Designing a minibinder against an archaeal DUF7352 protein

The binder covers a patch of the target where strands bearing nonpolar side chains are bordered by loops rich in polar and acidic ones. The target is a DUF7352 domain-containing protein from Archaea, and the sequence shown may be only one domain of it.

Target sequence: MPQKIWKYPINTQDVNFVLEIPEGAKPLYFEVQRGVPTLWVLVNPKHKFEKRYFRIVGTGDIIEEDNLNYIGTIQLADGDLIFHLFECLRD

The starting design, a helical minibinder of 72 residues: DKEIYKALKELNKIAIEKSKEKPNSKVFKELKKRLLKLAKKNKDAIEKSKELQFIFNMLKNKFEKLEKRAEQ

A model of the two together, with the target as the first chain:
């Protein structure tokens, strides 16, 4: 199966956000690229697009949800502000 | 630039400390007010920095959530 890695710069005003990505896509890495929080995703470009739901959580924040899968962590402000990315499971 | 990050660090630190104590929505409402004032003073710097935009958006959401939770 031919697969590719696509990049999704994250520019969101809400800690909860949606991406439309090919079915079966696998989030690989969450990192800051040239000042921009960015998600890299392993995709099959021929698959239909679906909505996937994500949540950003700061260190020390309360997580009330029980349907989150961890993806990665980024450090901003030279390590003083740390954010974690999760995917929200949907029925 | 460094003054903005110092202020953001301080606001986040206060939020973490106060979130471990008895809920008080007035604290988080004040943190949100201080964050918005900082954003107004530094509008040009924020417009030029995706990192700052992300941080401000995340902290605003955090303080709003903590405020609402404390009101329940």
């Amino acid at each position: 199966m031919p697969q590719k890695i696509w990049k999704y710069p994250i520019n969101t005003q809400d800690v909860n956000f949606v991406l439309e990505i090919p079915e079966g896509a696998k989030p690989l890495y969450f990192e800051v690229q040239r000042g921009v929080p960015t998600l890299w995703v392993l995709v099959n470009p021929k698959h239909k697009f679906e909505k996937r739901y994500f949540r950003i959580v700061g260190t020390g924040d309360i997580i009330e949800e029980d349907n989150l899968n961890y993806i990665g962590t980024i450090q901003l402000a030279d390590g003083d502000l740390i954010f974690h990315l999760f995917e929200c499971l949907r029925d | 630039d460094k003054e903005i990050y110092k202020a953001l660090k301080e606001l986040n630190k206060i939020a973490i400390e106060k979130s471990k104590e008895k809920p008080n929505s007035k604290v988080f409402k004040e943190l949100k007010k201080r964050l918005l004032k900082l954003a107004k003073k530094n509008k040009d710097a924020i417009e030029k920095s995706k990192e700052l935009q992300f941080i401000f958006n995340m902290l605003k959401n955090k303080f709003e959530k903590l405020e609402k939770r404390a009101e329940q």

All structures and effects on binding described here are computed predictions, not measurements. Each design mutates the working design, meaning the best binder so far, and is compared with it.

1. Problem: What happens with Lys9Tyr + Arg69Val, in the binder's first and third helices? Solution: The pair is predicted to leave binding about the same, so the working design stands. Tyr9 still rests against target Asp80 but lacks the lysine's salt bridge. Val69 gives up both the arginine's contact with target Ile62 and its salt bridge to target Glu64. Neither charge pair appears essential.

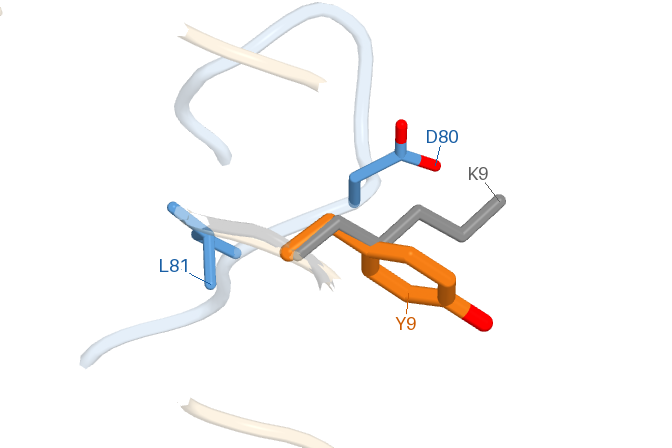
Lys9Tyr beside target Asp80 and Leu81, with the old side chain in gray, the new one in orange and target residues in blue. Here and below, any dashes link polar atoms that lie close in one sampled model; a bond that most other predictions lack is treated as absent in the text.

2. Problem: How does the binder fare with Leu8Ala + Glu51Asn, in helices 1 and 3? Solution: It is predicted to bind more weakly, and both mutations are dropped. Position 8 only grazes target Leu81, before and after. Asn51 keeps the backbone hydrogen bond to target Gly35 and leans on that residue, but loses the glutamate's contact with target Leu76 and hydrogen bond to the backbone of target Ala77. Shorter reach at 51 is a plausible cause, though it is not tested alone.

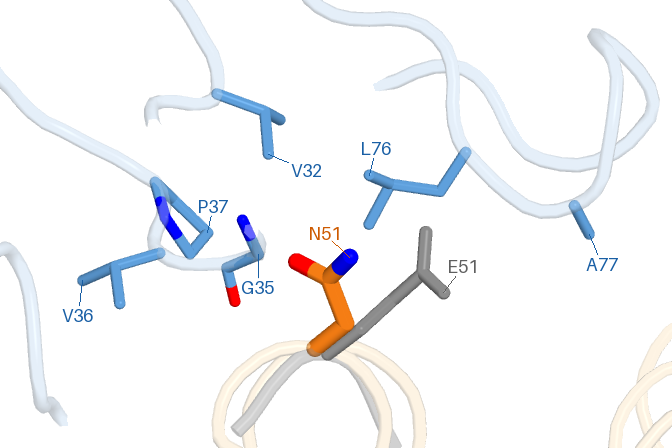
Glu51Asn among target Gly35, Val36, Leu76 and Ala77.

3. Problem: What does Lys9Arg + Asn12Ile do in helix 1? Solution: Predicted binding hardly moves, and neither mutation is kept. Arg9 preserves the salt bridge to target Asp80, and Ile12 lies against target Leu81 as the asparagine did. A more hydrophobic neighbor for that leucine brings no evident gain in this pairing.

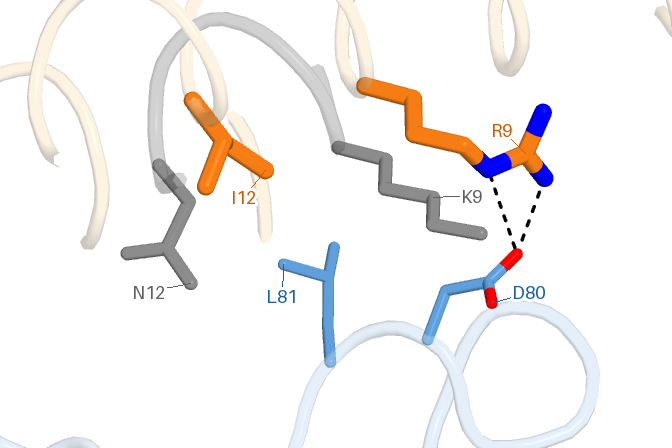
Lys9Arg + Asn12Ile next to target Asp80 and Leu81.

4. Problem: What is the effect of Glu51Phe alone, in helix 3? Solution: This mutation is predicted to be very harmful and is discarded. Glu51 bonds to the backbone of target Gly35 and Ala77 while lying against target Leu76. With phenylalanine, the complex cannot be modelled reliably, so its contacts are unknown. A bulky ring with no hydrogen-bonding group may simply not suit this spot.

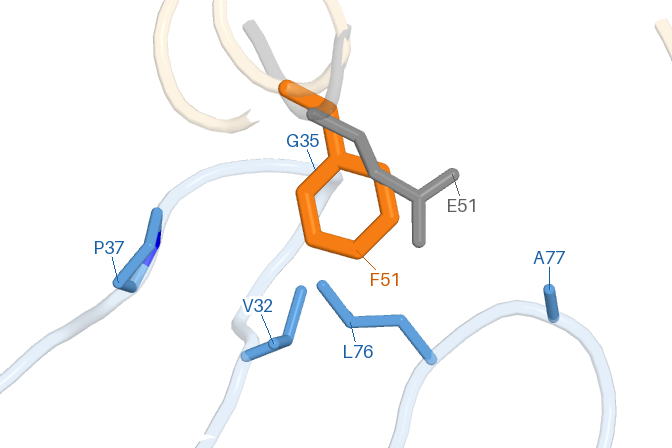
Glu51Phe with target Gly35, Pro37, Leu76 and Ala77.

5. Problem: What comes of Gln53His + Met58His, both in helix 3? Solution: The design is far less likely to bind, by the model, and is set aside. Position 53 has no lasting contact with the target in either form. His58 keeps the methionine's neighbors, target Ile56 and Phe83, and adds target Val57. The likely trouble is a rigid, polar ring replacing a flexible, nonpolar chain on a hydrophobic surface, though His53 may contribute.

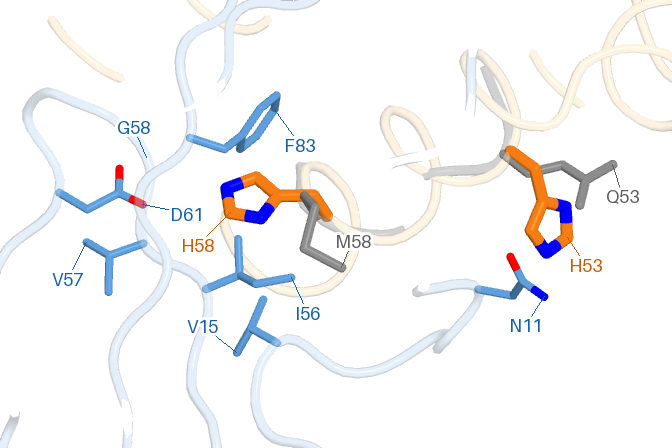
Gln53His + Met58His, with target Ile56, Val57 and Phe83.

6. Problem: How does Phe54Gln + Lys62Arg, in helix 3, compare? Solution: The pair is predicted to weaken binding and is not kept. Phe54 nestles among target Pro37, Ile56, Ile74, Leu76 and Phe83. Gln54 retains only the proline from that pocket and hydrogen-bonds to target Thr12. The binder shifts, and its Glu51 lets go of target Gly35 and Leu76. Arg62 keeps the salt bridge to target Asp61 and adds a bond to the backbone of target Thr59, which apparently cannot offset the lost hydrophobic contact.

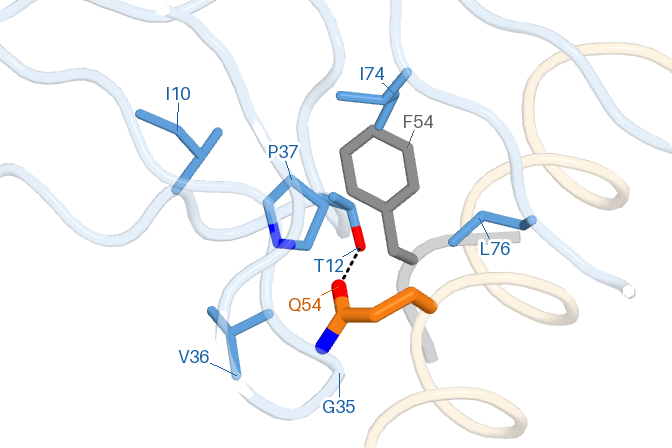
Phe54Gln near target Thr12, Pro37, Ile74 and Leu76.

7. Problem: What follows from Leu8Trp + Leu66Tyr, in helices 1 and 3? Solution: The binder is predicted to bind more tightly, and this becomes the working design. Trp8 loses the leucine's faint touch on target Leu81. Leu66 had no regular partner, whereas Tyr66 lies against target Ile62 and hydrogen-bonds to its backbone. Binder Ile16 also meets target Gly60. Tyrosine, offering both a ring and a hydroxyl, looks the likelier contributor, but the mutations are not separated.

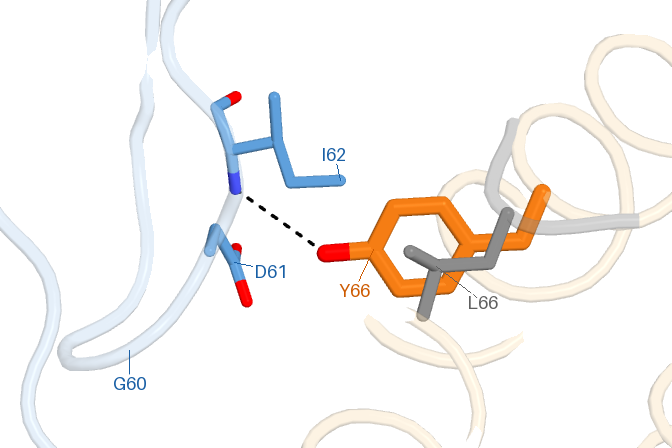
Leu66Tyr by target Gly60, Asp61 and Ile62.

8. Problem: What results from Phe54Met + Met58Leu, a turn apart in helix 3? Solution: Binding is predicted to weaken sharply, so the working design is unchanged. Met54 keeps target Pro37 and Leu76 and reaches target Thr12 and Val32, but leaves target Ile56, Ile74 and Phe83. Leu58 loses target Val15, and binder Glu51 again parts from target Gly35 and Leu76. Both replacements are nonpolar, which suggests that shape matters here as well as hydrophobicity.

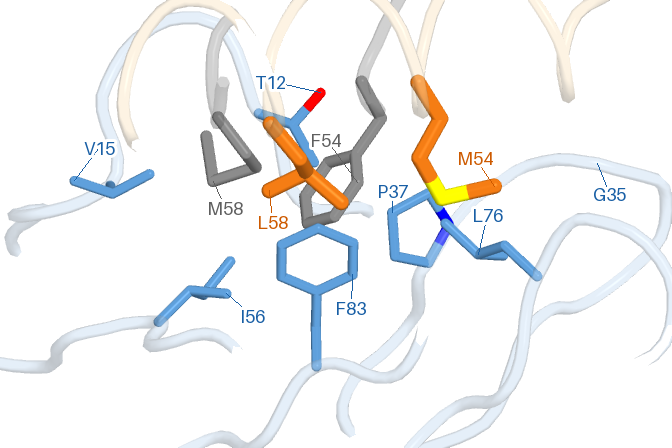
Phe54Met + Met58Leu amid target Val15, Pro37, Ile56, Leu76 and Phe83.

9. Problem: What does the model make of Tyr5Lys + Asn57Tyr, in helices 1 and 3? Solution: Together they are predicted to strengthen binding, and both enter the working design. Lys5 touches target Ala77 as the tyrosine did, and Tyr57 takes over the asparagine's contact with target Gln13. Binder Asn61 gains a hydrogen bond to that glutamine's backbone. The ring may cover the loop more fully, and lysine may suit the acidic surroundings, but the contacts do not settle which matters.

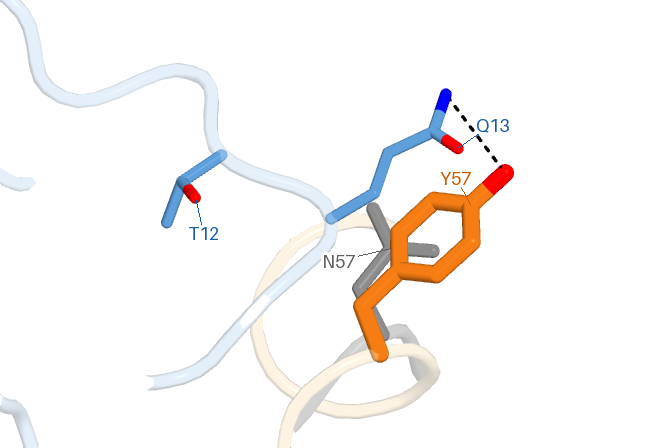
Asn57Tyr alongside target Thr12 and Gln13.

10. Problem: How does the binder respond to Phe54Tyr + Lys65Arg in helix 3? Solution: It is predicted to bind much worse, and the pair is dropped. Tyr54 keeps target Pro37 and Leu76 but loses target Ile56, Ile74 and Phe83, perhaps because its hydroxyl fits poorly in the nonpolar pocket. Arg65 loses the lysine's hydrogen bond to the backbone of target Ile62 and, like lysine, sits near the positive charge of target Arg55. Either mutation could contribute.

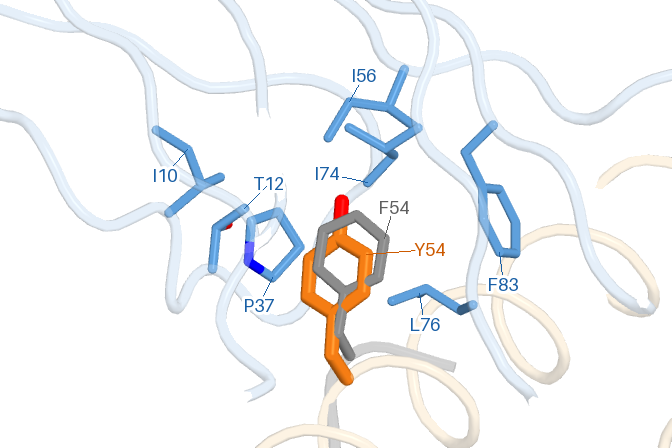
Phe54Tyr with target Pro37, Ile56, Ile74, Leu76 and Phe83.

11. Problem: What about Met58Ala + Lys62Pro, also in helix 3? Solution: These mutations are predicted to be strongly harmful and are not carried forward. Ala58 still meets target Phe83 but no longer reaches target Val15 or Ile56. Pro62 touches target Asp61 without the lysine's salt bridge. Proline also lacks the backbone NH that a helix uses for hydrogen bonding, so helix distortion may add to the lost contacts.

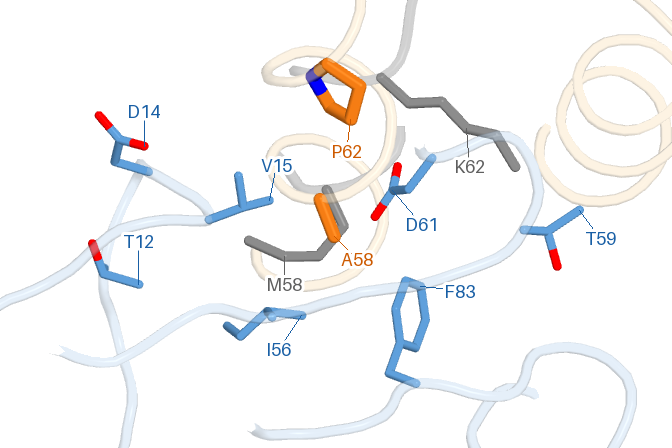
Met58Ala + Lys62Pro near target Val15, Ile56, Asp61 and Phe83.

12. Problem: What does Trp8Phe do by itself in helix 1? Solution: It is predicted to be helpful and joins the working design. Trp8 has no consistent contact with the target, while Phe8 just brushes target Leu81, and binder Lys5 gains a salt bridge to target Asp78. With so little direct contact, the benefit may be indirect, the smaller ring letting helix 1 settle more favorably.

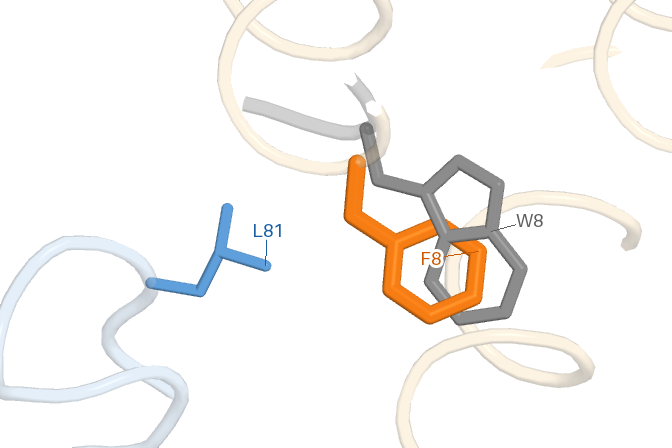
Trp8Phe and target Leu81.

13. Problem: What is the result of Ile14Glu + Lys65Ser, in helices 1 and 3? Solution: The pair is predicted to be harmless but no improvement, and is not adopted. Binder position 14 stays clear of the target, and Ser65 loses the lysine's bond to the backbone of target Ile62. Binder Tyr66 trades its packing against that isoleucine for a hydrogen bond to target Asp61, and the salt bridge from binder Lys5 disappears. These outer contacts seem adjustable.

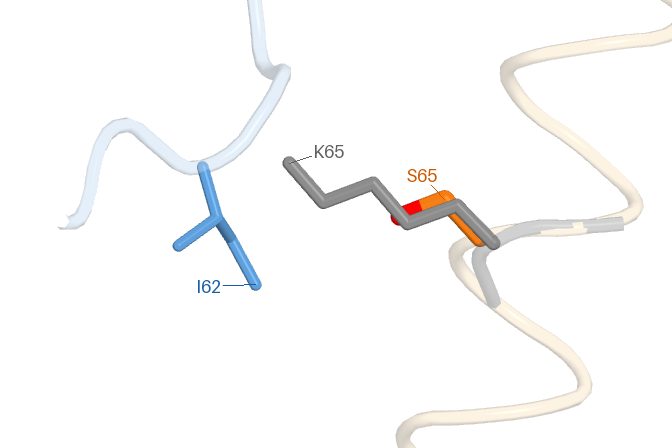
Lys65Ser and target Ile62.

14. Problem: Where does Met58His + Arg69His, in helix 3, leave the binder? Solution: By the model it is much less likely to bind, so the working design stays. His58 keeps target Val15 and Phe83, trades target Ile56 for Val57, and hydrogen-bonds to target Asp61. His69 still touches target Ile62, with a hydrogen bond replacing the salt bridge to target Glu64. Since design 1 tolerates losing Arg69 and design 5 also carries His58, suspicion falls mainly on position 58.

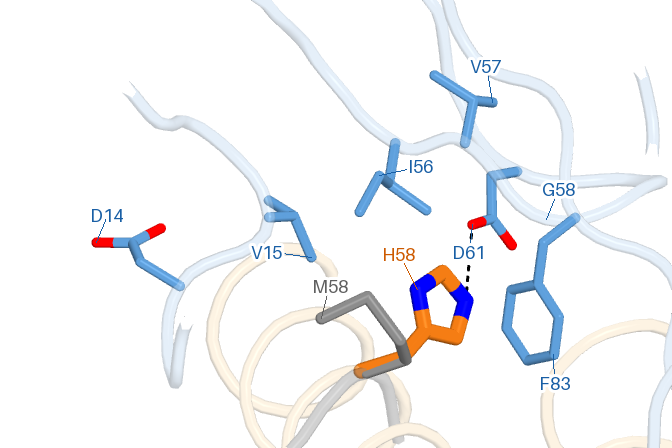
Met58His among target Val15, Ile56, Val57, Asp61 and Phe83.

15. Problem: What changes with Phe8Tyr + Ile55Val, in helices 1 and 3? Solution: The design is predicted to bind about as well and does not replace the working design. Tyr8 skims target Leu81 just as phenylalanine does. Val55, one carbon smaller than isoleucine, still contacts target Leu76 and Leu81, so a branched nonpolar side chain of either size seems adequate.

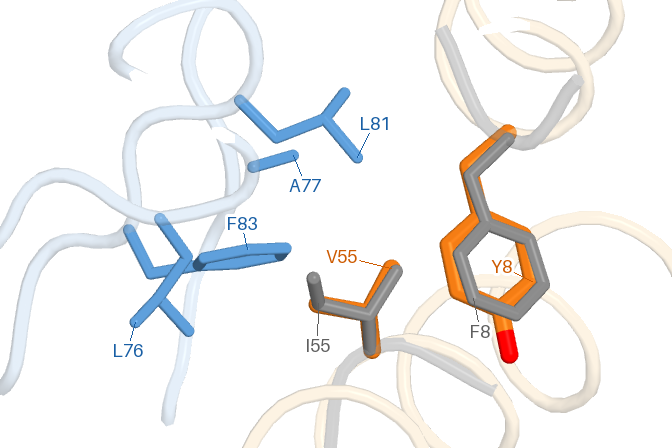
Phe8Tyr + Ile55Val beside target Leu76, Leu81 and Phe83.

16. Problem: What is the effect of Ile55Gly alone, in helix 3? Solution: The binder is predicted to bind far more weakly, and isoleucine stays. Gly55 loses target Leu81 and scarcely reaches target Leu76. Binder Phe8 makes firmer contact with target Leu81, evidently without compensating. Removing the side chain probably leaves a gap over the leucines, and glycine may also loosen the helix.

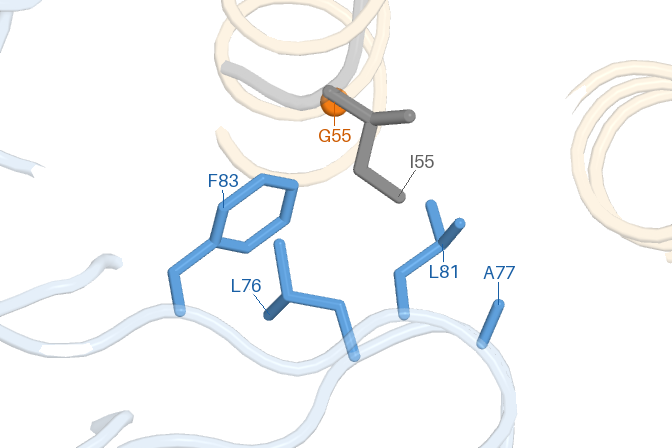
Ile55Gly with target Leu76, Ala77, Leu81 and Phe83.

17. Problem: How does Tyr57Arg, in helix 3, turn out? Solution: It is predicted to weaken binding and is left out. Arg57 keeps the contact with target Gln13, reaches target Asn11 and bonds to the backbone of target Thr12. Binder Lys65 swaps its bond to target Ile62 for a salt bridge to target Asp14. However, binder Met58 loses target Val15, and binder Asn61 loses its bond to target Gln13. The new contacts may come at the expense of a better fit along this loop.

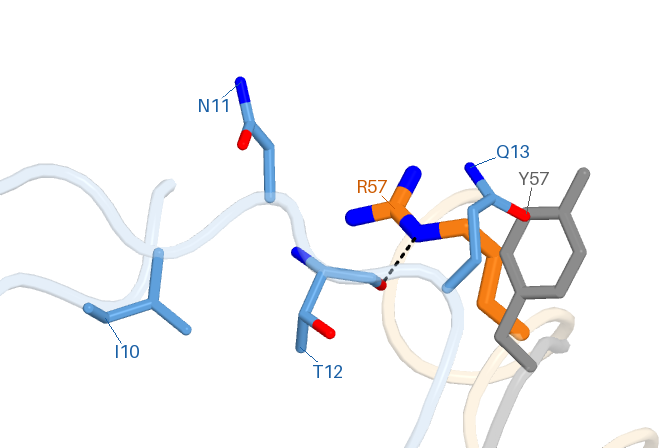
Tyr57Arg by target Asn11, Thr12 and Gln13.

18. Problem: What does Leu38Phe + Leu52Phe do, in helices 2 and 3? Solution: Predicted binding is essentially unchanged, and the pair is not kept. Neither position engages the target, as leucine or as phenylalanine. Binder Lys5 gains some packing against target Asp78, to no clear effect.

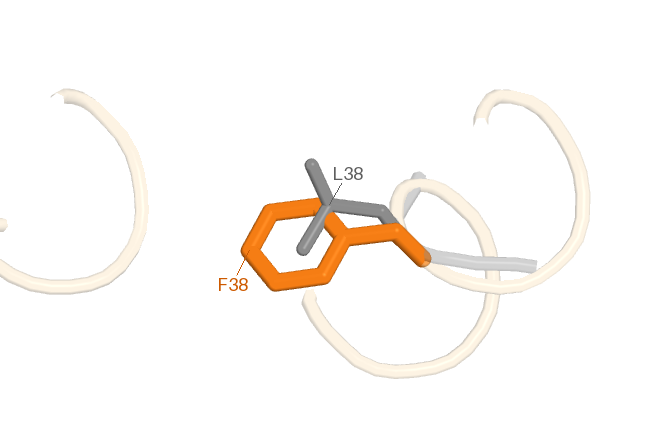
Leu38Phe, with no target residue close enough to be drawn.

The best binder overall is design 12, which differs from the start by Tyr5Lys + Leu8Phe + Asn57Tyr + Leu66Tyr. It is predicted to bind far better than the starting design, and its interface is modelled with confidence.

Final sequence: DKEIKKAFKELNKIAIEKSKEKPNSKVFKELKKRLLKLAKKNKDAIEKSKELQFIFYMLKNKFEKYEKRAEQ

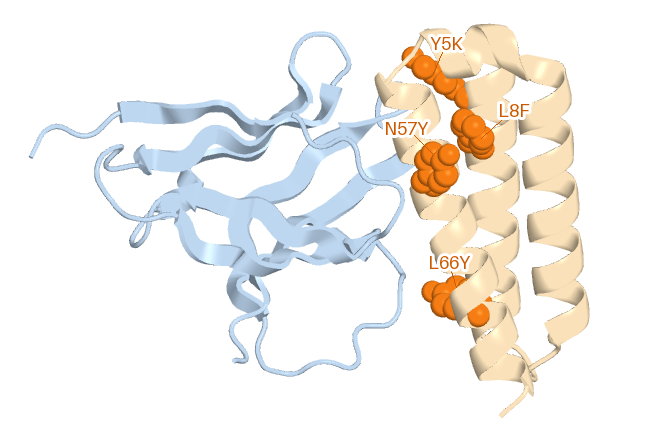
The whole final complex, with the target in pale blue, the binder in pale orange and side chains that differ from the start as orange spheres.

The predictions favor a binder whose third helix lays nonpolar side chains over the target's strands. They favor Phe54 in the pocket of target Pro37, Ile56, Ile74, Leu76 and Phe83, the flexible Met58 against target Val15, Ile56 and Phe83, and isoleucine or valine at 55 over target Leu76 and Leu81. Beside these, Glu51 supplies the length and polarity to reach the target backbone at Ala77. Every design that replaces Phe54 or Met58 is predicted to bind worse, although each carries a second mutation.

Around this core, the favored binder has Tyr57 and Asn61 along the loop bearing target Gln13, and Tyr66 at target Ile62. In helix 1 it has Lys5 near target Asp78, and phenylalanine or tyrosine at 8. The outer charges at binder positions 9, 65 and 69 appear replaceable. The predictions argue against phenylalanine at 51, glycine at 55 and arginine at 57 and, less directly, against polar groups at 54 or 58 and proline within helix 3.